The target is a DUF2262 domain-containing protein from Bacteroidales.

Target sequence: MEDKVFGTLSFRFGWTKKEQIRFFDKLYNVRIRTSSLKDELPTEIQQHSYLSFEVEKNTICEKAKILIDNFIDVNKEQISEQLGIQAIENLATLLTPYEVLFFKNGKYAILFQTKWSESDMCILCDGANLKVDEGYILEFEY

Starting minibinder sequence: SALEERASETAYYIRLKKRHAAKFKVLVDGGDKIAEPIYNMVMPEIEEFEQLYEELLAAIAAQ

Modelled complex:
């Protein structure tokens, strides 16, 4: 389908496209996805959230780095144990962003896999408020 | 191949949704009324993804 804001989208568990983002000073190809059923189109709220993300994504990714650094520091004993290492030296090697998910309520999230857990992690973005959490909490936002 | 990529992606989402469902099951068993309708939506979604996964495997095998 063609969306006036998102561009060309394919339906794969929501309306999707690929986009390159910079995270931890590295480029990643991620999925842009809307929380849509197959008989729905992206909403104006989702379109607005995407435009805001595109304007502010470098700032959002820098804020996300700070939150992730703090999360890792607070949990470093558990993380180091799960990885089998004594020190965490390069965060870019431990995290892989794979998706930015836009909800109908105007929130969005950056989802990433980590090397220390099979569960995904997210940065949930609610306007200017960012939060690190486990990926399962996003099921409340659909 | 495109079919193999779709199958791998579908399997990943099934595993992910099952982990989310397990977290919601704990909440529901503890009496969380907000989590219960979400759990009840996630379980049928997993079944649909599993059906899609089986169809993708069959299509790959037919190549």
């Amino acid at each position: 389908m063609e969306d006036k804001v998102f561009g060309t989208l394919s339906f794969r568990f929501g309306w999707t496209k690929k986009e390159q983002i910079r995270f931890f000073d590295k480029l990643y190809n991620v999925r842009i996805r809307t929380s849509s059923l197959k008989d729905e189109l992206p909403t104006e709220i989702q379109q607005h959230s995407y435009l805001s993300f595109e304007v502010e994504k470098n700032t959002i990714c820098e804020k996300a780095k700070i939150l992730i650094d703090n999360f890792i520091d607070v949990n470093k004993e558990q993380i180091s144990e799960q990885l089998g290492i004594q020190a965490i030296e390069n965060l870019a090697t431990l995290l892989t962003p794979y998706e930015v998910l836009f909800f109908k309520n105007g929130k969005y999230a950056i989802l990433f896999q980590t090397k220390w857990s099979e569960s995904d992690m997210c940065i949930l973005c609610d306007g200017a408020n960012l939060k690190v959490d486990e990926g399962y909490i996003l099921e409340f936002e659909y | 191949s495109a079919l193999e990529e779709r199958a791998s992606e579908t399997a990943y989402y099934i595993r992910l949704k099952k982990r989310h469902a397990a977290k919601f099951k704990v909440l529901v068993d503890g009496g969380d009324k907000i989590a219960e309708p979400i759990y009840n939506m996630v379980m049928p979604e997993i079944e649909e993804f599993e059906q899609l996964y089986e169809e993708l495997l069959a299509a790959i095998a037919a190549q």

All structures and binding outcomes here are computed predictions, untested by experiment.

## Variant 1: E9W and R19E

Binder Glu9 and Arg19, in helix 1, become tryptophan and glutamate. Their contacts are unknown because the starting design has no reliable placement on the target. Once these changes are made, the binder is predicted to grip more loosely than its parent, the best design so far. The variant's placement is also uncertain, so contacts cannot explain the loss.

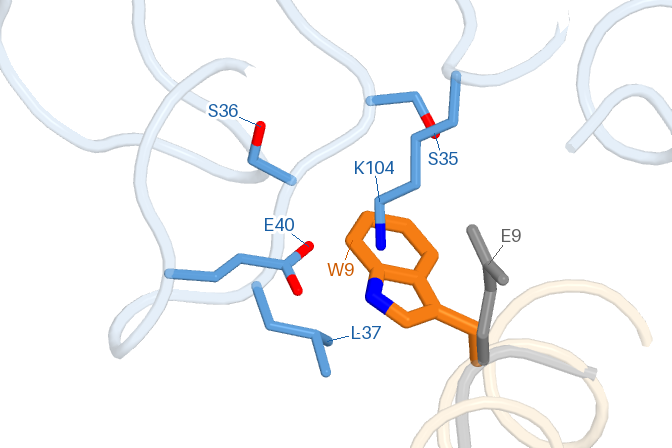
E9W near target Ser35, Ser36, Leu37, Glu40 and Lys104, with the parent laid onto the new pose, the old side chain gray, the new one orange and target residues blue. Dashes in these pictures mark polar contacts in a single prediction; the discussion ignores those that don't recur across predictions.

## Variant 2: F24R

Binder Phe24, in helix 1 and without known partners, becomes arginine. The prediction is that F24R weakens binding. No dependable pose emerges, though trading a hydrophobic ring for a charge may be the cost.

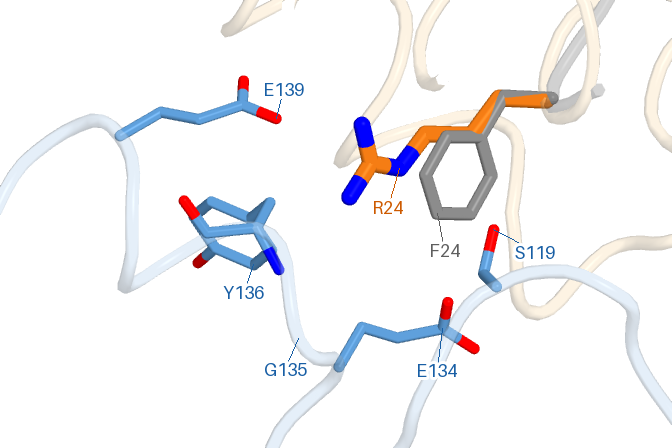
F24R near target Ser119, Glu134, Gly135, Tyr136 and Glu139, with the parent laid onto the new pose.

## Variant 3: R19G and I38P

Binder Arg19 becomes glycine, and Ile38 in helix 2 becomes proline; neither has established contacts. The modelled effect is a looser hold. Placement stays unresolved, but both new residues tend to destabilize helices, and either could be responsible.

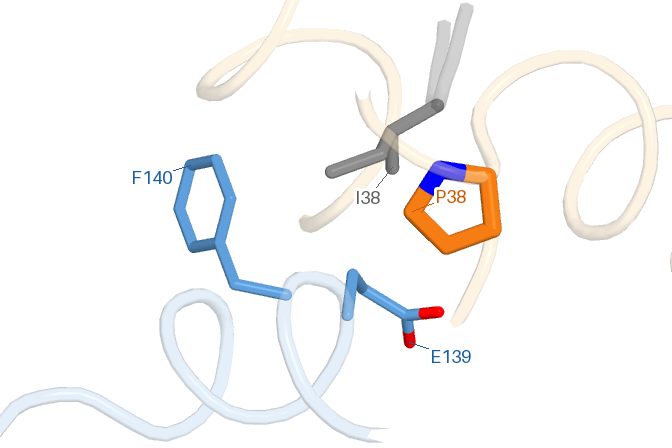
I38P beside target Glu139 and Phe140.

## Variant 4: Y12F

Binder Tyr12, in helix 1 with its partners undetermined, loses its hydroxyl. Modelling suggests that the binder gains affinity. It now takes a defined pose, with Phe12 against target Tyr98 and Gln113. The ring probably fits there more easily without a polar group to accommodate. This variant replaces the starting design as parent.

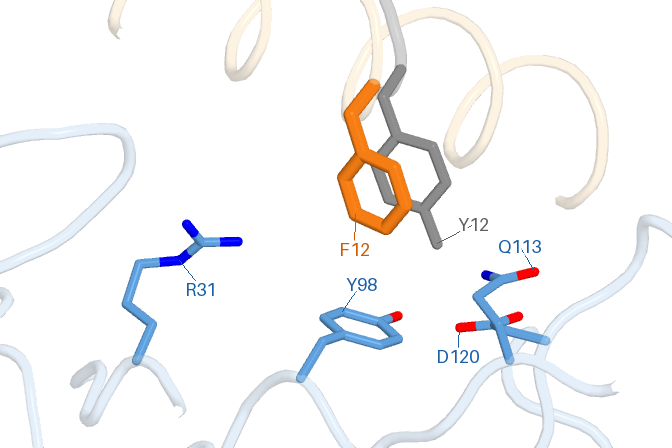
Y12F with target Arg31, Tyr98, Gln113 and Asp120.

## Variant 5: Y13F and F49R

Binder Tyr13 in helix 1 becomes phenylalanine, and Phe49 in helix 2 becomes arginine. Both originals touch target Phe13; the tyrosine also lies against target Arg31 and Arg33 and hydrogen-bonds to them and to Glu99. Compared with the parent, the pair produces looser predicted binding.

The new ring still meets target Phe13 and Arg33 but loses Arg31 and the hydrogen bonds, while binder Arg49 stays against target Phe13. Either the missing hydroxyl or the charge at a hydrophobic contact could account for this.

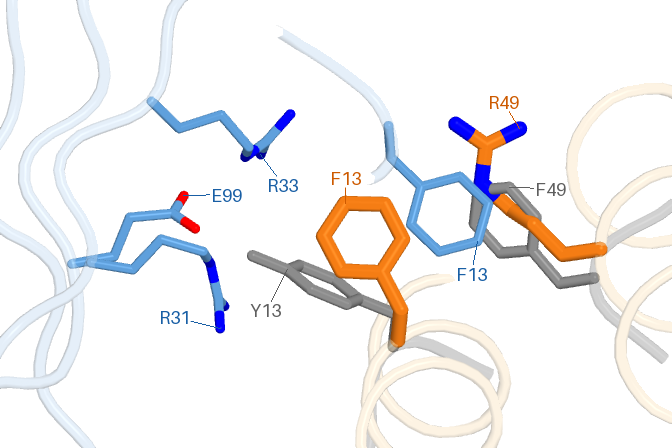
Y13F and F49R with target Phe13, Arg31, Arg33 and Glu99.

## Variant 6: F12V

Valine replaces binder Phe12, which rests on target Tyr98 and Gln113. One would expect this variant to bind more weakly than the parent. It has no reliable pose, perhaps because valine is too short to fill the ring's space.

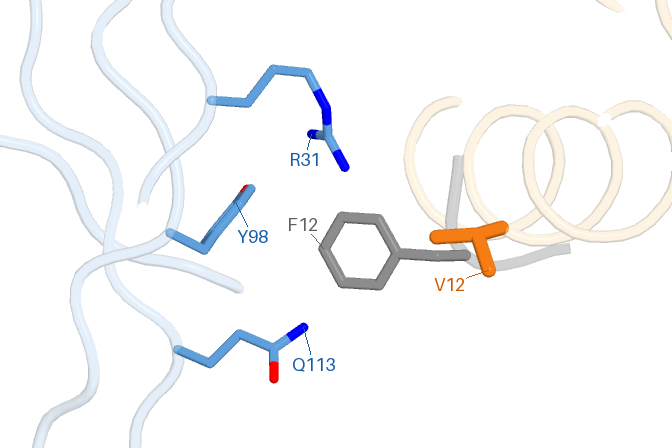
F12V near target Arg31, Tyr98 and Gln113.

## Variant 7: R19V

Binder Arg19, which leans on target Glu118, becomes valine. With R19V in place, the binder is predicted to grip more tightly than the parent. Val19 touches both Glu118 and Ser119 of the target, so a compact nonpolar side chain may sit better against this loop. R19V is carried forward.

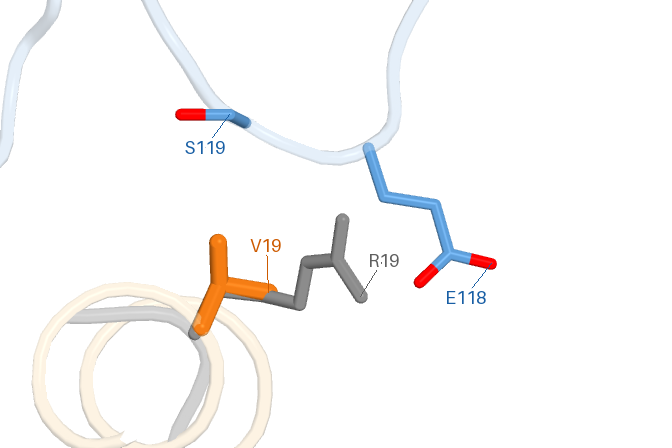
R19V beside target Glu118 and Ser119.

## Variant 8: L27I

Binder Leu27, in helix 1 and only grazing target Tyr136, becomes isoleucine. The computed result is that L27I weakens binding. Ile27 meets that tyrosine more fully and binder Ala35 settles against target Phe140, while binder Glu9 loses its packing with target Arg12. These mixed shifts offer no clear explanation, and Leu27 stays.

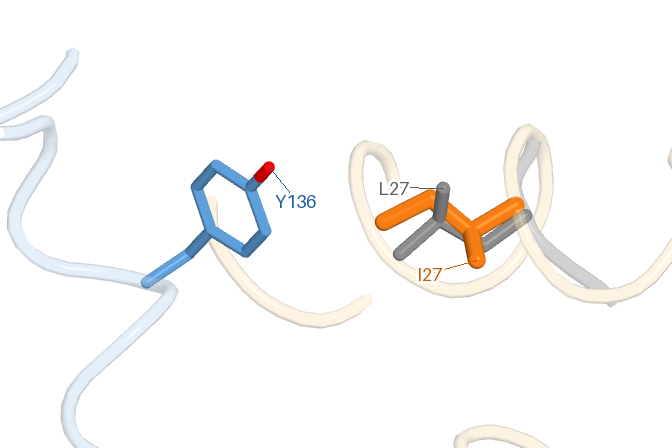
L27I beside target Tyr136.

## Variant 9: F24D

Aspartate replaces binder Phe24, which nestles against Tyr136, Glu139 and Phe140 in a helical stretch of the target. The predicted hold is far looser. The binder can no longer be placed reliably, plausibly because a carboxylate is poorly suited to aromatic neighbours and is repelled by the target glutamate.

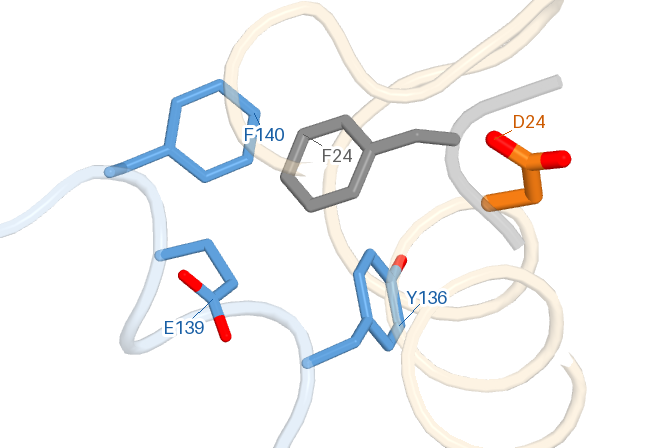
F24D laid onto the parent's pose, near target Tyr136, Glu139 and Phe140.

## Variant 10: A35R

Binder Ala35, in helix 2 and just brushing target Phe140, becomes arginine. Modelling suggests a large loss of affinity. Arg35 contacts that ring, but binder Ile34 leaves it, and binder Thr10 leaves target Phe13. The bulky side chain may push the binder out of its seat.

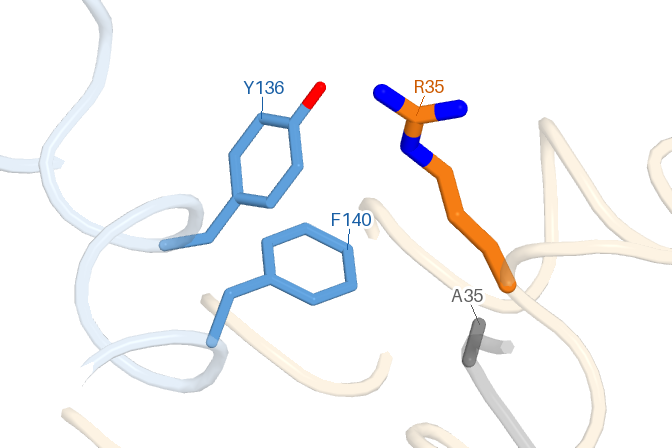
A35R with target Tyr136 and Phe140.

## Variant 11: E9Q

Binder Glu9, which touches target Arg12 and forms a salt bridge with target Arg31, becomes glutamine. Relative to the parent, E9Q produces looser computed binding. Gln9 keeps only the Arg12 contact. Since the two side chains are similar in size, the negative charge is probably what matters.

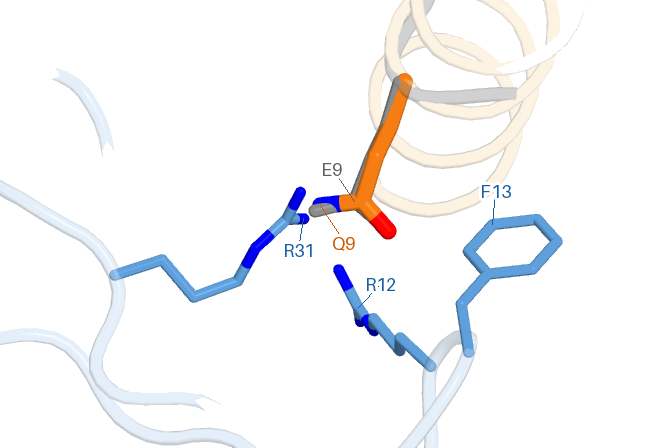
E9Q with target Arg12, Phe13 and Arg31.

## Variant 12: L16I and M41R

Binder Leu16, in helix 1 against target Tyr98 and Asp120, becomes isoleucine. Binder Met41, in helix 2 without a lasting target contact, becomes arginine. This variant is expected to bind far more tightly than the parent.

Ile16 retains only target Asp120, while Arg41 forms a salt bridge with target Glu139, hydrogen-bonds to its backbone and touches target Tyr142. Binder Arg15 and His20 gain hydrogen bonds to the backbones of target Glu118 and Tyr136, respectively, and binder Val19 leaves Glu118. The arginine's new interactions could explain the gain, but neither change is tested alone. Both carry forward.

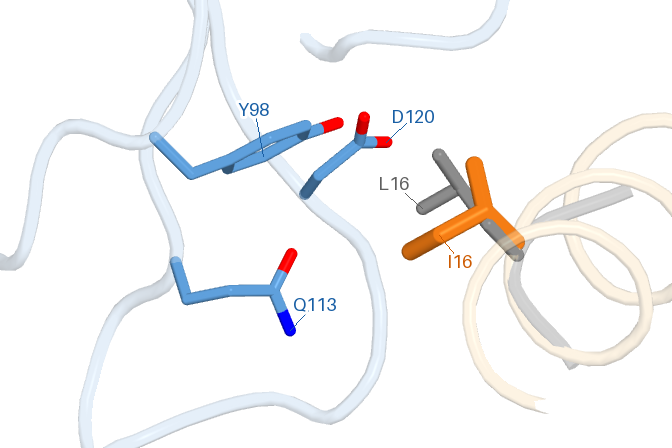
L16I with target Tyr98, Gln113 and Asp120.

## Variant 13: F24L and P44G

Binder Phe24, against target Tyr136, Glu139 and Phe140, becomes leucine. Binder Pro44, in helix 2 with no consistent target partner, becomes glycine. Once both changes are made, the predicted grip is tighter than the parent's.

Leu24 keeps the same partners, and Gly44 finds none. Binder Ala35 comes to rest on target Phe140, while binder Arg15 loses its hydrogen bond to target Glu118. Leucine may fit better, or removing proline may relax the helix; the effects cannot be separated. This variant becomes the parent.

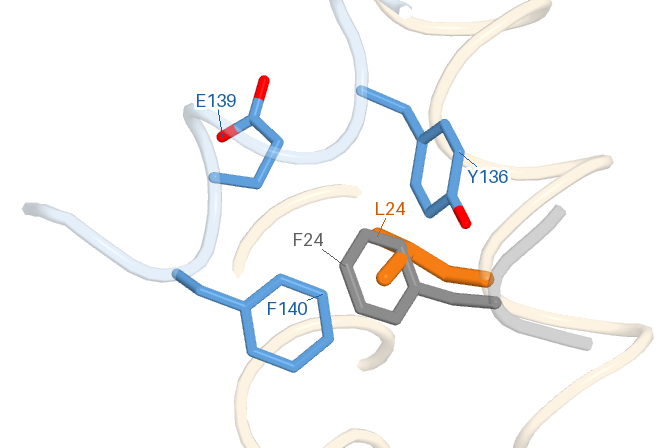
F24L with target Tyr136, Glu139 and Phe140.

## Variant 14: E9K

Lysine replaces binder Glu9, which now forms salt bridges with target Arg12 and Arg31. The prediction is that E9K greatly weakens binding. No trustworthy pose remains, consistent with repulsion between the lysine and those arginines.

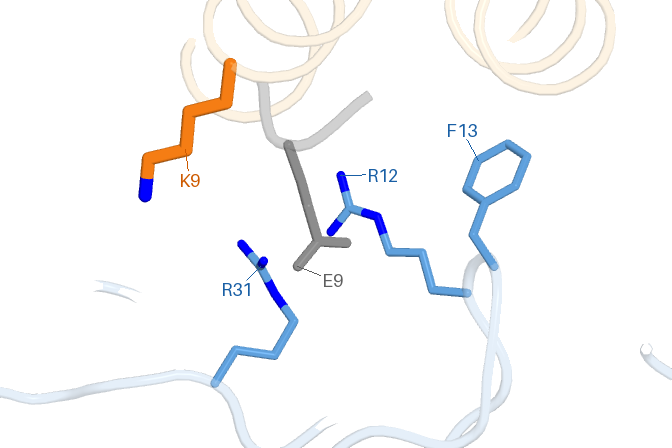
E9K near target Arg12, Phe13 and Arg31.

## Variant 15: E9Q and F12V

Binder Glu9, paired with target Arg12 and Arg31, becomes glutamine, and binder Phe12, against target Tyr98 and Gln113, becomes valine. The computed effect is a looser hold. Gln9 only skims target Arg12 and Lys18, Val12 scarcely reaches target Gln113, and binder Ile16 shifts from target Asp120 to Tyr98. Each change is unfavorable alone in an earlier parent, so both probably contribute.

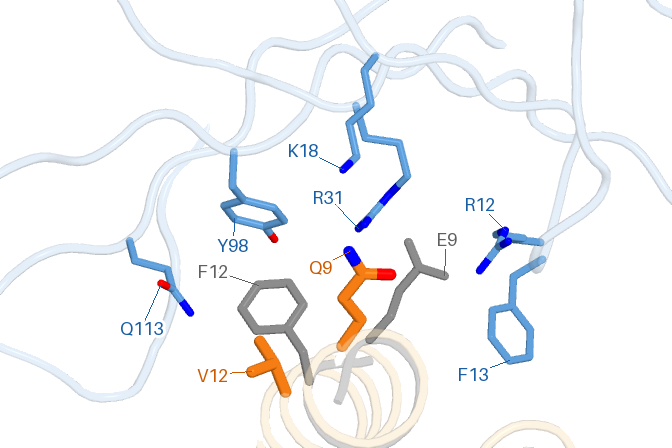
E9Q and F12V with target Arg12, Phe13, Lys18, Arg31, Tyr98 and Gln113.

## Variant 16: Y13L and K17I

Binder Tyr13, which touches target Phe13 and hydrogen-bonds to target Arg31 and Glu99, becomes leucine. Binder Lys17, in helix 1 and salt-bridged to target Glu139, becomes isoleucine. Modelling suggests a steep drop in affinity. Placement becomes uncertain, possibly because neither new side chain can make those polar interactions. The parent is kept.

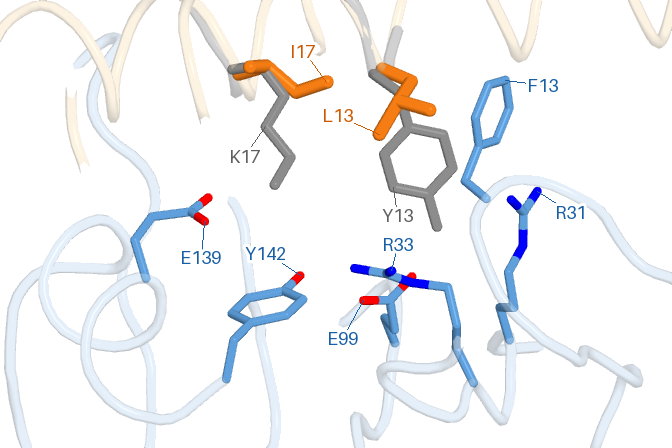
Y13L and K17I laid onto the parent's pose, near target Phe13, Arg31, Arg33, Glu99, Glu139 and Tyr142.

## The best design

Variant 13 ranks highest, with far tighter predicted binding than the start. It carries Y12F, L16I, R19V, F24L, M41R and P44G.

Final sequence: SALEERASETAFYIRIKKVHAAKLKVLVDGGDKIAEPIYNRVMGEIEEFEQLYEELLAAIAAQ

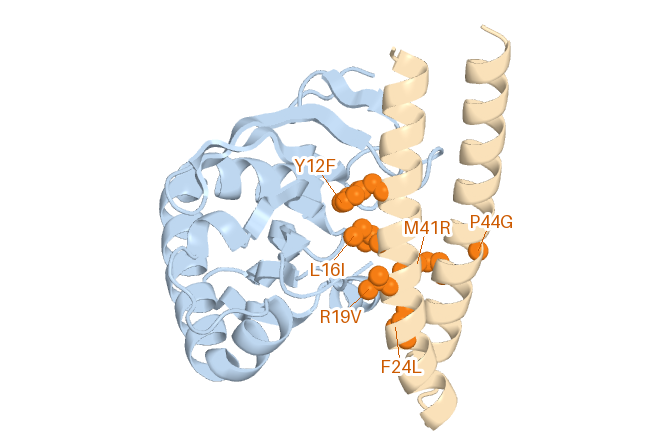
The whole final complex, with the target pale blue, the binder pale orange and side chains that differ from the start as orange spheres.

## What the predictions favor

Facing the target's strands and nearby loops, the predictions favor a negative charge at binder position 9 for target Arg12 and Arg31, phenylalanine at 12 for target Tyr98 and Gln113, and a compact valine at 19 for target Ser119. A hydrogen-bonding tyrosine at binder position 13 also appears useful, although it is only changed alongside other residues.

Around target Tyr136, Glu139 and Phe140, they favor a hydrophobic side chain at binder position 24, leucine over isoleucine at 27 and a small residue at 35. Binder Lys17 and Arg41 complement target Glu139, again on the evidence of paired changes.

The predictions argue against neutralizing or reversing the binder's charge at position 9, shrinking the side chain at 12, placing a charge at 24 or crowding 35 with arginine.